Changing a nanobody against a PIN family toxin

The target is the PIN family toxin component of a toxin-antitoxin system from a Caldilineaceae bacterium.

Target sequence, possibly a single domain: MRITLDTNQFLRALMRPPELATFIMSWQAQHFRVVCSAPLLEEYELVLKYPKISTLIYPELRRLFLTQLSHEMELVILPKIAPICRDPDDDKVIATAVFGHVDYLATTDEDLRATSVARLLDENGITLTTIDDFLAMLG

Starting nanobody, numbered sequentially rather than by an antibody scheme: QVQLVESGGGLVQAEGSLRLSCLVSGDVPRIHAMGWYRQAPGKQREFVARINNDGSTNYADSVRGRFTISKDNSKKTLYLQMGSLQPEDTAVYYCRLMSRRDYWGQGTQVTVSS

Here is the predicted structure of the unmutated complex.
């Protein structure tokens, strides 16, 4: 299974130590691949520098996740990106999921449930999920 | 272990129909989704259809309205009903079982003649 995390779901995993440990362990066991792109990784790095965010994340879990990400993530090279949503930040995550051929996109963003985006995700076999639902599905 | 065996492929004329089957046998793990993928000569393997554990379905745009994915849990069988077949549908079709691991069948050849 292949999954892309939007930035909010990425942060949620980092703020929930038991869920993060389960996610990292399952990833290390090769139960799934995490698919990213350069624009998405830049957004992850930016939000981790916010003072509010950096105080909510356990330093050791941050280190473990970033180490796992740097060694084990699958990088997709995005072609020219046409606007897909009104929110440009959503365009990068959708493009990462579509061109990365993912099975799941972890997000709670309501704009991704708009008819045109929902159809694009469906035709590419991409199921919207959350990190919590994805972890529950792993069992 | 888990075994996936596809059947129902073959040669068919354009506008014809085929029904593919994928029998799941062995120590079947917890299933999250099952799907069909295809690979034409010289191309990358592409998504065709998926059925999720909640019964919801996804289709590639190229097959939407022509193909129907379904499953029979009592027979441990996944189906792909293919209608209005075109030469562009010619490929090896693979069954996928999505669990904690991915399991793949060996594939079945579908050839659509003009």
């Amino acid at each position: 299974m292949r999954i892309t995390l939007d930035t909010n779901q990425f942060l949620r995993a980092l703020m929930r130590p038991p869920e993060l440990a389960t996610f990292i362990m399952s990833w290390q066991a090769q139960h799934f691949r995490v698919v990213c792109s350069a624009p998405l990784l830049e957004e992850y790095e930016l939000v981790l520098k916010y003072p509010k965010i950096s105080t909510l994340i356990y330093p050791e879990l941050r280190r473990l996740f970033l180490t796992q990400l740097s060694h084990e993530m699958e990088l997709v090279i995005l072609p020219k990106i046409a606007p897909i949503c009104r929110d440009p930040d959503d365009d990068k995550v959708i493009a990462t999921a579509v061109f990365g051929h993912v099975d799941y996109l972890a997000t709670t963003d309501e704009d991704l449930r708009a008819t045109s985006v929902a159809r694009l995700l469906d035709e590419n076999g991409i199921t919207l999920t959350t990190i919590d639902d994805f972890l529950a599905m792993l069992g | 272990q888990v075994q996936l065996v596809e059947s129902g492929g073959g040669l068919v004329q354009a506008e014809g129909s085929l029904r593919l089957s994928c029998l799941v046998s062995g120590d079947v793990p917890r299933i999250h989704a099952m799907g069909w993928y295809r690979q034409a000569p010289g191309k990358q393997r592409e998504f065709v259809a998926r059925i999720n554990n909640d019964g919801s379905t996804n289709y590639a745009d190229s097959v939407r309205g022509r193909f129907t994915i379904s499953k029979d849990n009592s027979k441990k069988t996944l189906y792909l009903q293919m209608g209005s077949l075109q030469p562009e549908d010619t490929a090896v079709y693979y069954c996928r079982l999505m669990s904690r691991r991915d399991y793949w069948g060996q594939g079945t050849q579908v050839t659509v003649s003009s």

All structures and effects on binding described here are computed predictions, not measurements.

Problem 1. What does serine in place of Asn58, in the nanobody's CDR2, do?

Solution. Predicted binding is improved, and this candidate becomes the template, the design on which further changes are made. Asparagine rests against the target's Asp122 and hydrogen-bonds to it. Serine keeps only the hydrogen bond, so the amide appears dispensable.

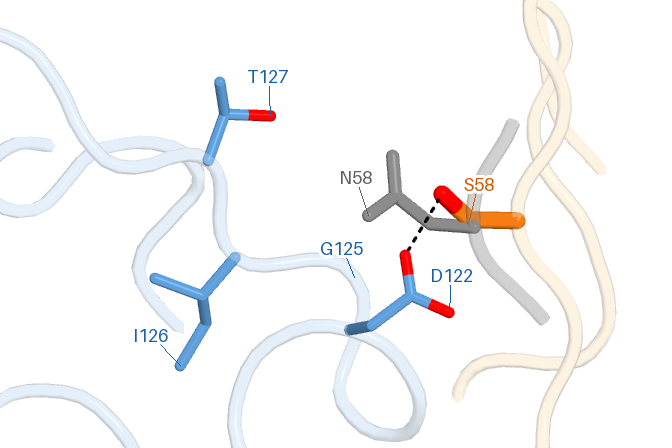
Serine (orange) in place of Asn58 (gray), with target residues Asp122, Gly125, Ile126 and Thr127 in blue. These views use one predicted model apiece and draw its polar contacts as dashes; the description keeps to bonds found in a majority of the models.

Problem 2. How does isoleucine in place of Ser58 compare?

Solution. It scores above the template and replaces it. The hydrogen bond to target Asp122 gives way to packing against that residue, while the binder's framework Phe47 loses contact with target Glu123. Position 58 seems not to need a polar group, and a branched hydrocarbon may fit beside this helix better.

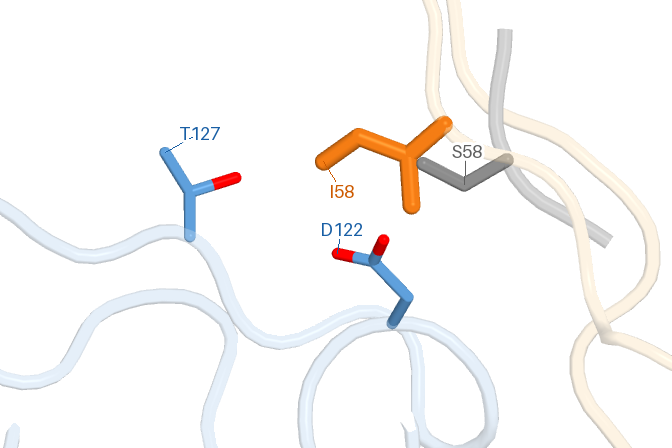
Isoleucine in place of Ser58, with target Asp122 and Thr127.

Problem 3. What follows from threonine in place of Arg50 together with phenylalanine in place of Tyr59, both in CDR2?

Solution. Predicted binding is greatly reduced, and the candidate cannot be placed reliably on the target. In the template, Arg50 forms a salt bridge with target Asp103 and hydrogen-bonds to Thr127 and the Gly125 backbone, whereas Tyr59 only grazes target Asp122. Losing arginine is the likelier cause, though this pair cannot establish that.

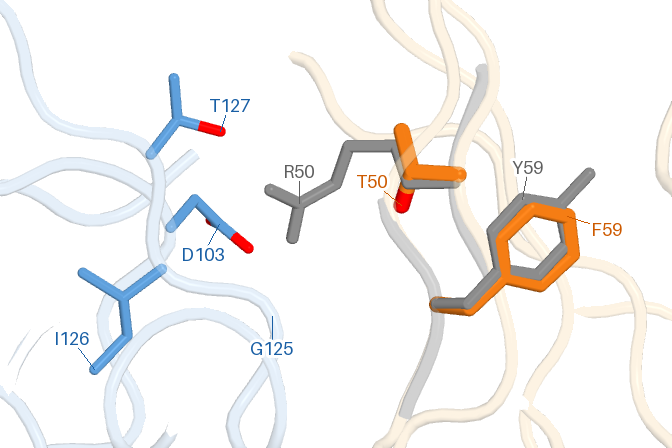
Threonine in place of Arg50 and phenylalanine in place of Tyr59, laid onto the template's pose, with target Asp103, Gly125 and Thr127.

Problem 4. What about phenylalanine in place of Arg50, with nothing else changed?

Solution. This candidate scores far below the template and has no dependable binding pose. An aromatic ring supplies bulk, but neither a charge for target Asp103 nor a hydrogen-bond donor for Gly125 and Thr127.

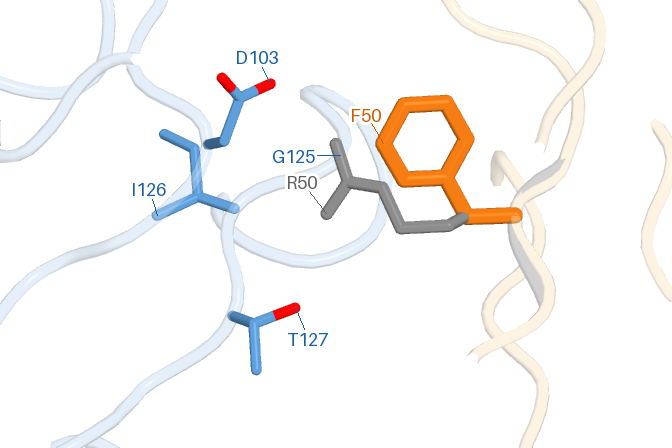
Phenylalanine in place of Arg50, laid onto the template's pose, with target Asp103, Gly125 and Thr127.

Problem 5. How does isoleucine in place of Arg50 fare?

Solution. It is expected to be a much weaker binder, and its placement is uncertain. The side chain that suits position 58 probably leaves the target's polar groups here without a partner.

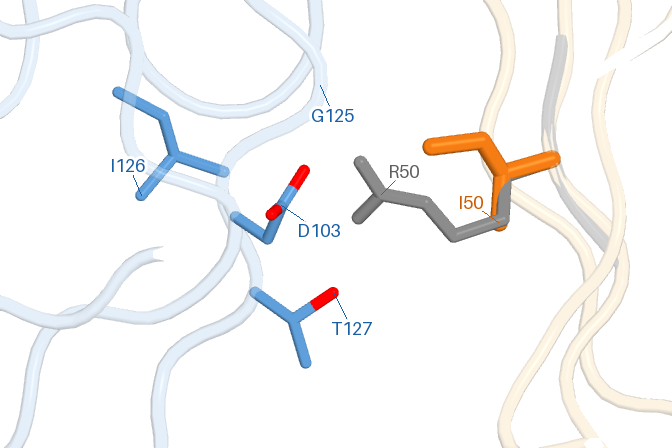
Isoleucine in place of Arg50, overlaid on the template's pose, with target Asp103, Gly125 and Thr127.

Problem 6. In CDR3, what is the effect of tyrosine in place of Arg96 plus glutamine in place of Arg100?

Solution. The predicted effect is strongly negative, with no trustworthy complex to inspect. In the template, Arg96 makes a salt bridge with target Asp103, and Arg100 lies against target His31. Removing a charge partner of Asp103 may be the problem, but either change could contribute.

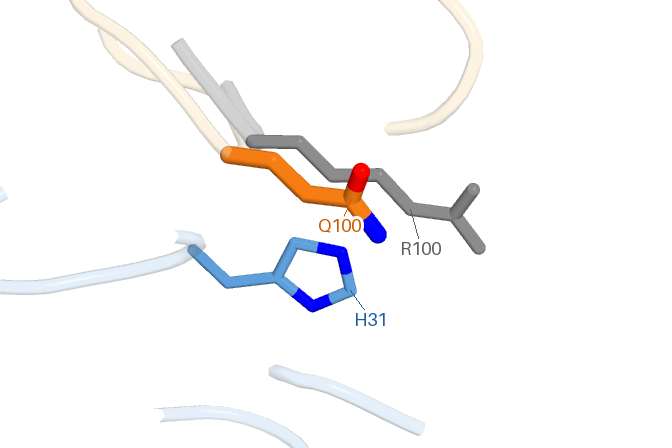
Glutamine in place of Arg100, laid onto the template's pose, with target His31.

Problem 7. What happens with histidine in place of Arg50?

Solution. Predicted binding is sharply reduced, and no clear pose emerges. Histidine can hydrogen-bond, but it is shorter than arginine and mostly uncharged, which suggests that polarity alone is insufficient beside target Asp103.

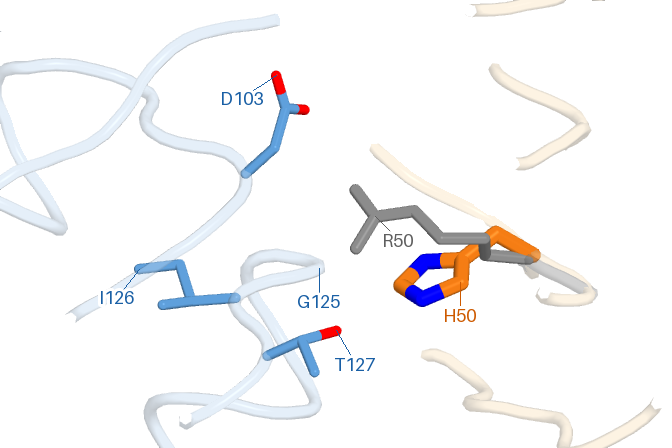
Histidine in place of Arg50, overlaid on the template's pose, with target Asp103, Gly125 and Thr127.

Problem 8. What does serine in place of Arg100 do?

Solution. Predicted binding is essentially unchanged, and the template keeps arginine. Serine still sits against target His31, so that contact seems to need neither length nor charge. This points toward Arg96 as the costly loss in candidate 6, although neither change made there is tested alone.

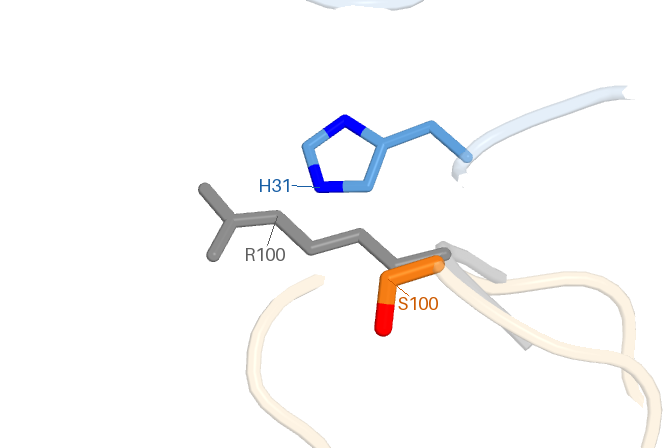
Serine in place of Arg100, with target His31.

Problem 9. How does threonine in place of Arg50 fare by itself?

Solution. It scores far below the template, without a reliable pose. Threonine is neutral and presumably too short to span target Asp103, Gly125 and Thr127. This change is enough to account for candidate 3 without any effect from position 59.

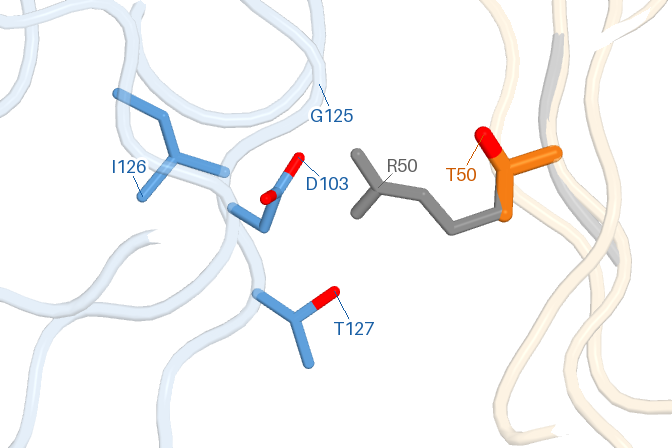
Threonine in place of Arg50, laid onto the template's pose, with target Asp103, Gly125 and Thr127.

Problem 10. What comes of tyrosine in place of Ser99, in CDR3?

Solution. The predicted effect is negative, so serine stays. Serine lightly touches target Met1 and His31, while tyrosine only brushes Leu138. Elsewhere, binder Arg50 gains a hydrogen bond to the target's Asp103 backbone and binder Ile58 meets target Gly125, but binder His32 loses its packing against target Met1. The large ring may shift the interface without finding a snug site itself.

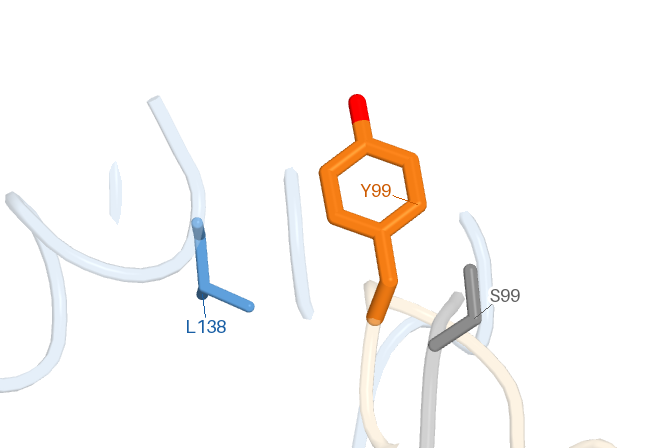
Tyrosine in place of Ser99, with target Leu138.

Problem 11. What about leucine in place of Arg50?

Solution. A much weaker binder is expected, and its position on the target is unresolved. Leucine resembles arginine's hydrocarbon stem but lacks the charged tip, which is probably what target Asp103 and its neighbours require.

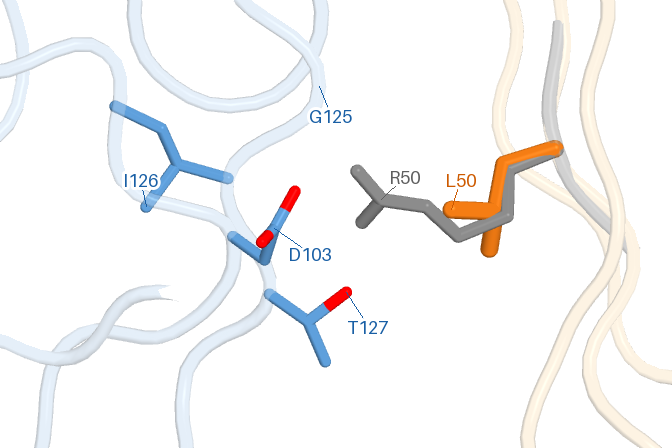
Leucine in place of Arg50, overlaid on the template's pose, with target Asp103, Gly125 and Thr127.

Problem 12. What results from phenylalanine in place of His32, in CDR1, with leucine in place of Tyr59?

Solution. Predicted binding is improved, and both changes enter the template. Like histidine, phenylalanine nestles against target Met1, Met137 and Leu138, and its nonpolar ring may suit these greasy residues better. Position 59 still only skims target Asp122, while binder Arg100 gains a hydrogen bond to the target's Leu138 backbone. Neither change can be credited separately.

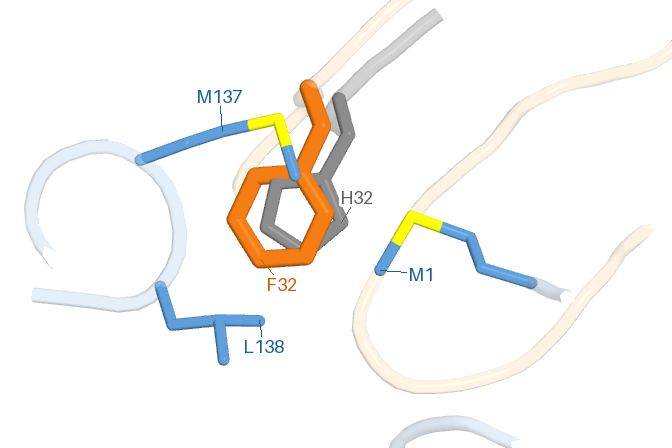
Phenylalanine in place of His32, with target Met1, Met137 and Leu138.

Problem 13. How does asparagine in place of Arg50, combined with threonine in place of Arg100, compare?

Solution. The candidate scores far below the template and has no convincing pose. Asparagine cannot reproduce the salt bridge to target Asp103, and Arg100's contacts with target His31 and the Leu138 backbone are also at stake. Earlier single changes make position 50 the main suspect.

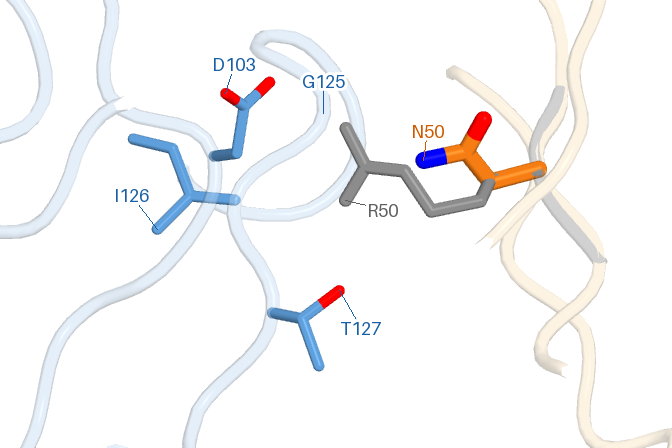
Asparagine in place of Arg50, laid onto the template's pose, with target Asp103, Gly125 and Thr127.

Problem 14. What is the effect of valine in place of Phe32, together with glutamine in place of Asn52 in CDR2?

Solution. The predicted effect is positive, and this candidate becomes the template. Valine keeps the contacts with target Met1, Met137 and Leu138, so they need no ring. Asn52 has no consistent partner, whereas glutamine, one carbon longer, lies against target Tyr104 and hydrogen-bonds to it. Binder Arg30 also gains a hydrogen bond to the target's Ala136 backbone and contact with Gly139, whose backbone now bonds to binder Arg100. Longer reach at 52 and less bulk at 32 are both plausible causes.

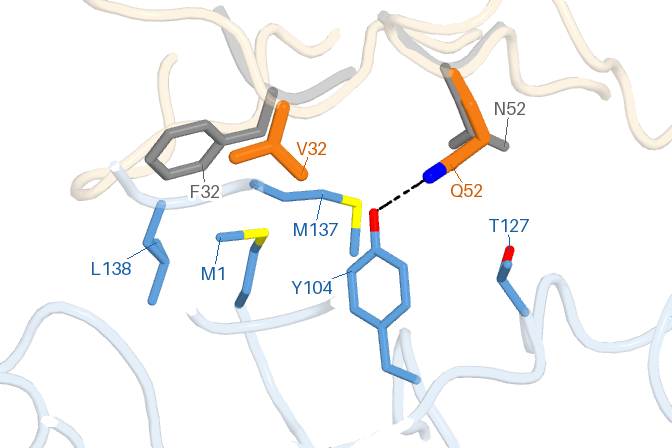
Valine in place of Phe32 and glutamine in place of Asn52, with target Met1, Tyr104, Met137 and Leu138.

Problem 15. What does alanine in place of Ser99 do?

Solution. It scores about level with the template, which is retained. Serine grazes target Met1, His31 and Leu138, and alanine keeps faint contact with Met1 and His31. The hydroxyl apparently contributes little.

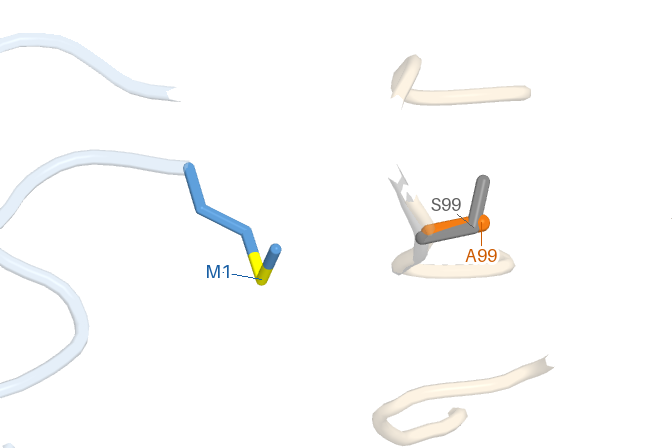
Alanine in place of Ser99, with target Met1.

The best design is candidate 14, carrying Val32, Gln52, Ile58 and Leu59. It is expected to be a far stronger binder than the starting nanobody, and its interface is predicted with confidence.

Its sequence: QVQLVESGGGLVQAEGSLRLSCLVSGDVPRIVAMGWYRQAPGKQREFVARIQNDGSTILADSVRGRFTISKDNSKKTLYLQMGSLQPEDTAVYYCRLMSRRDYWGQGTQVTVSS

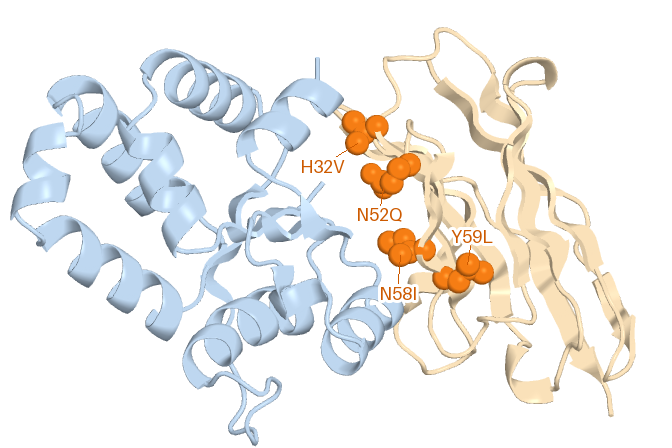
The final complex, with the target pale blue, the binder pale orange and side chains that differ from the start as orange spheres.

Above all, the predictions favor arginine at binder position 50, whose long, charged side chain links target Asp103, Gly125 and Thr127. Arg96 also pairs with Asp103 and is probably worth keeping. They favor isoleucine at 58, which ends up against target Gly125, and, on the evidence of paired changes, a nonpolar residue at 32 for target Met1, Met137 and Leu138, with glutamine at 52 reaching target Tyr104. Binder Phe47 and Met98 add packing and Arg64 pairs with target Asp122, but their importance is untested. Serine at 100 and alanine at 99 are tolerated where tried. The predictions argue against a bulky ring at 99 and, most firmly, against aromatic, aliphatic or short polar replacements for Arg50.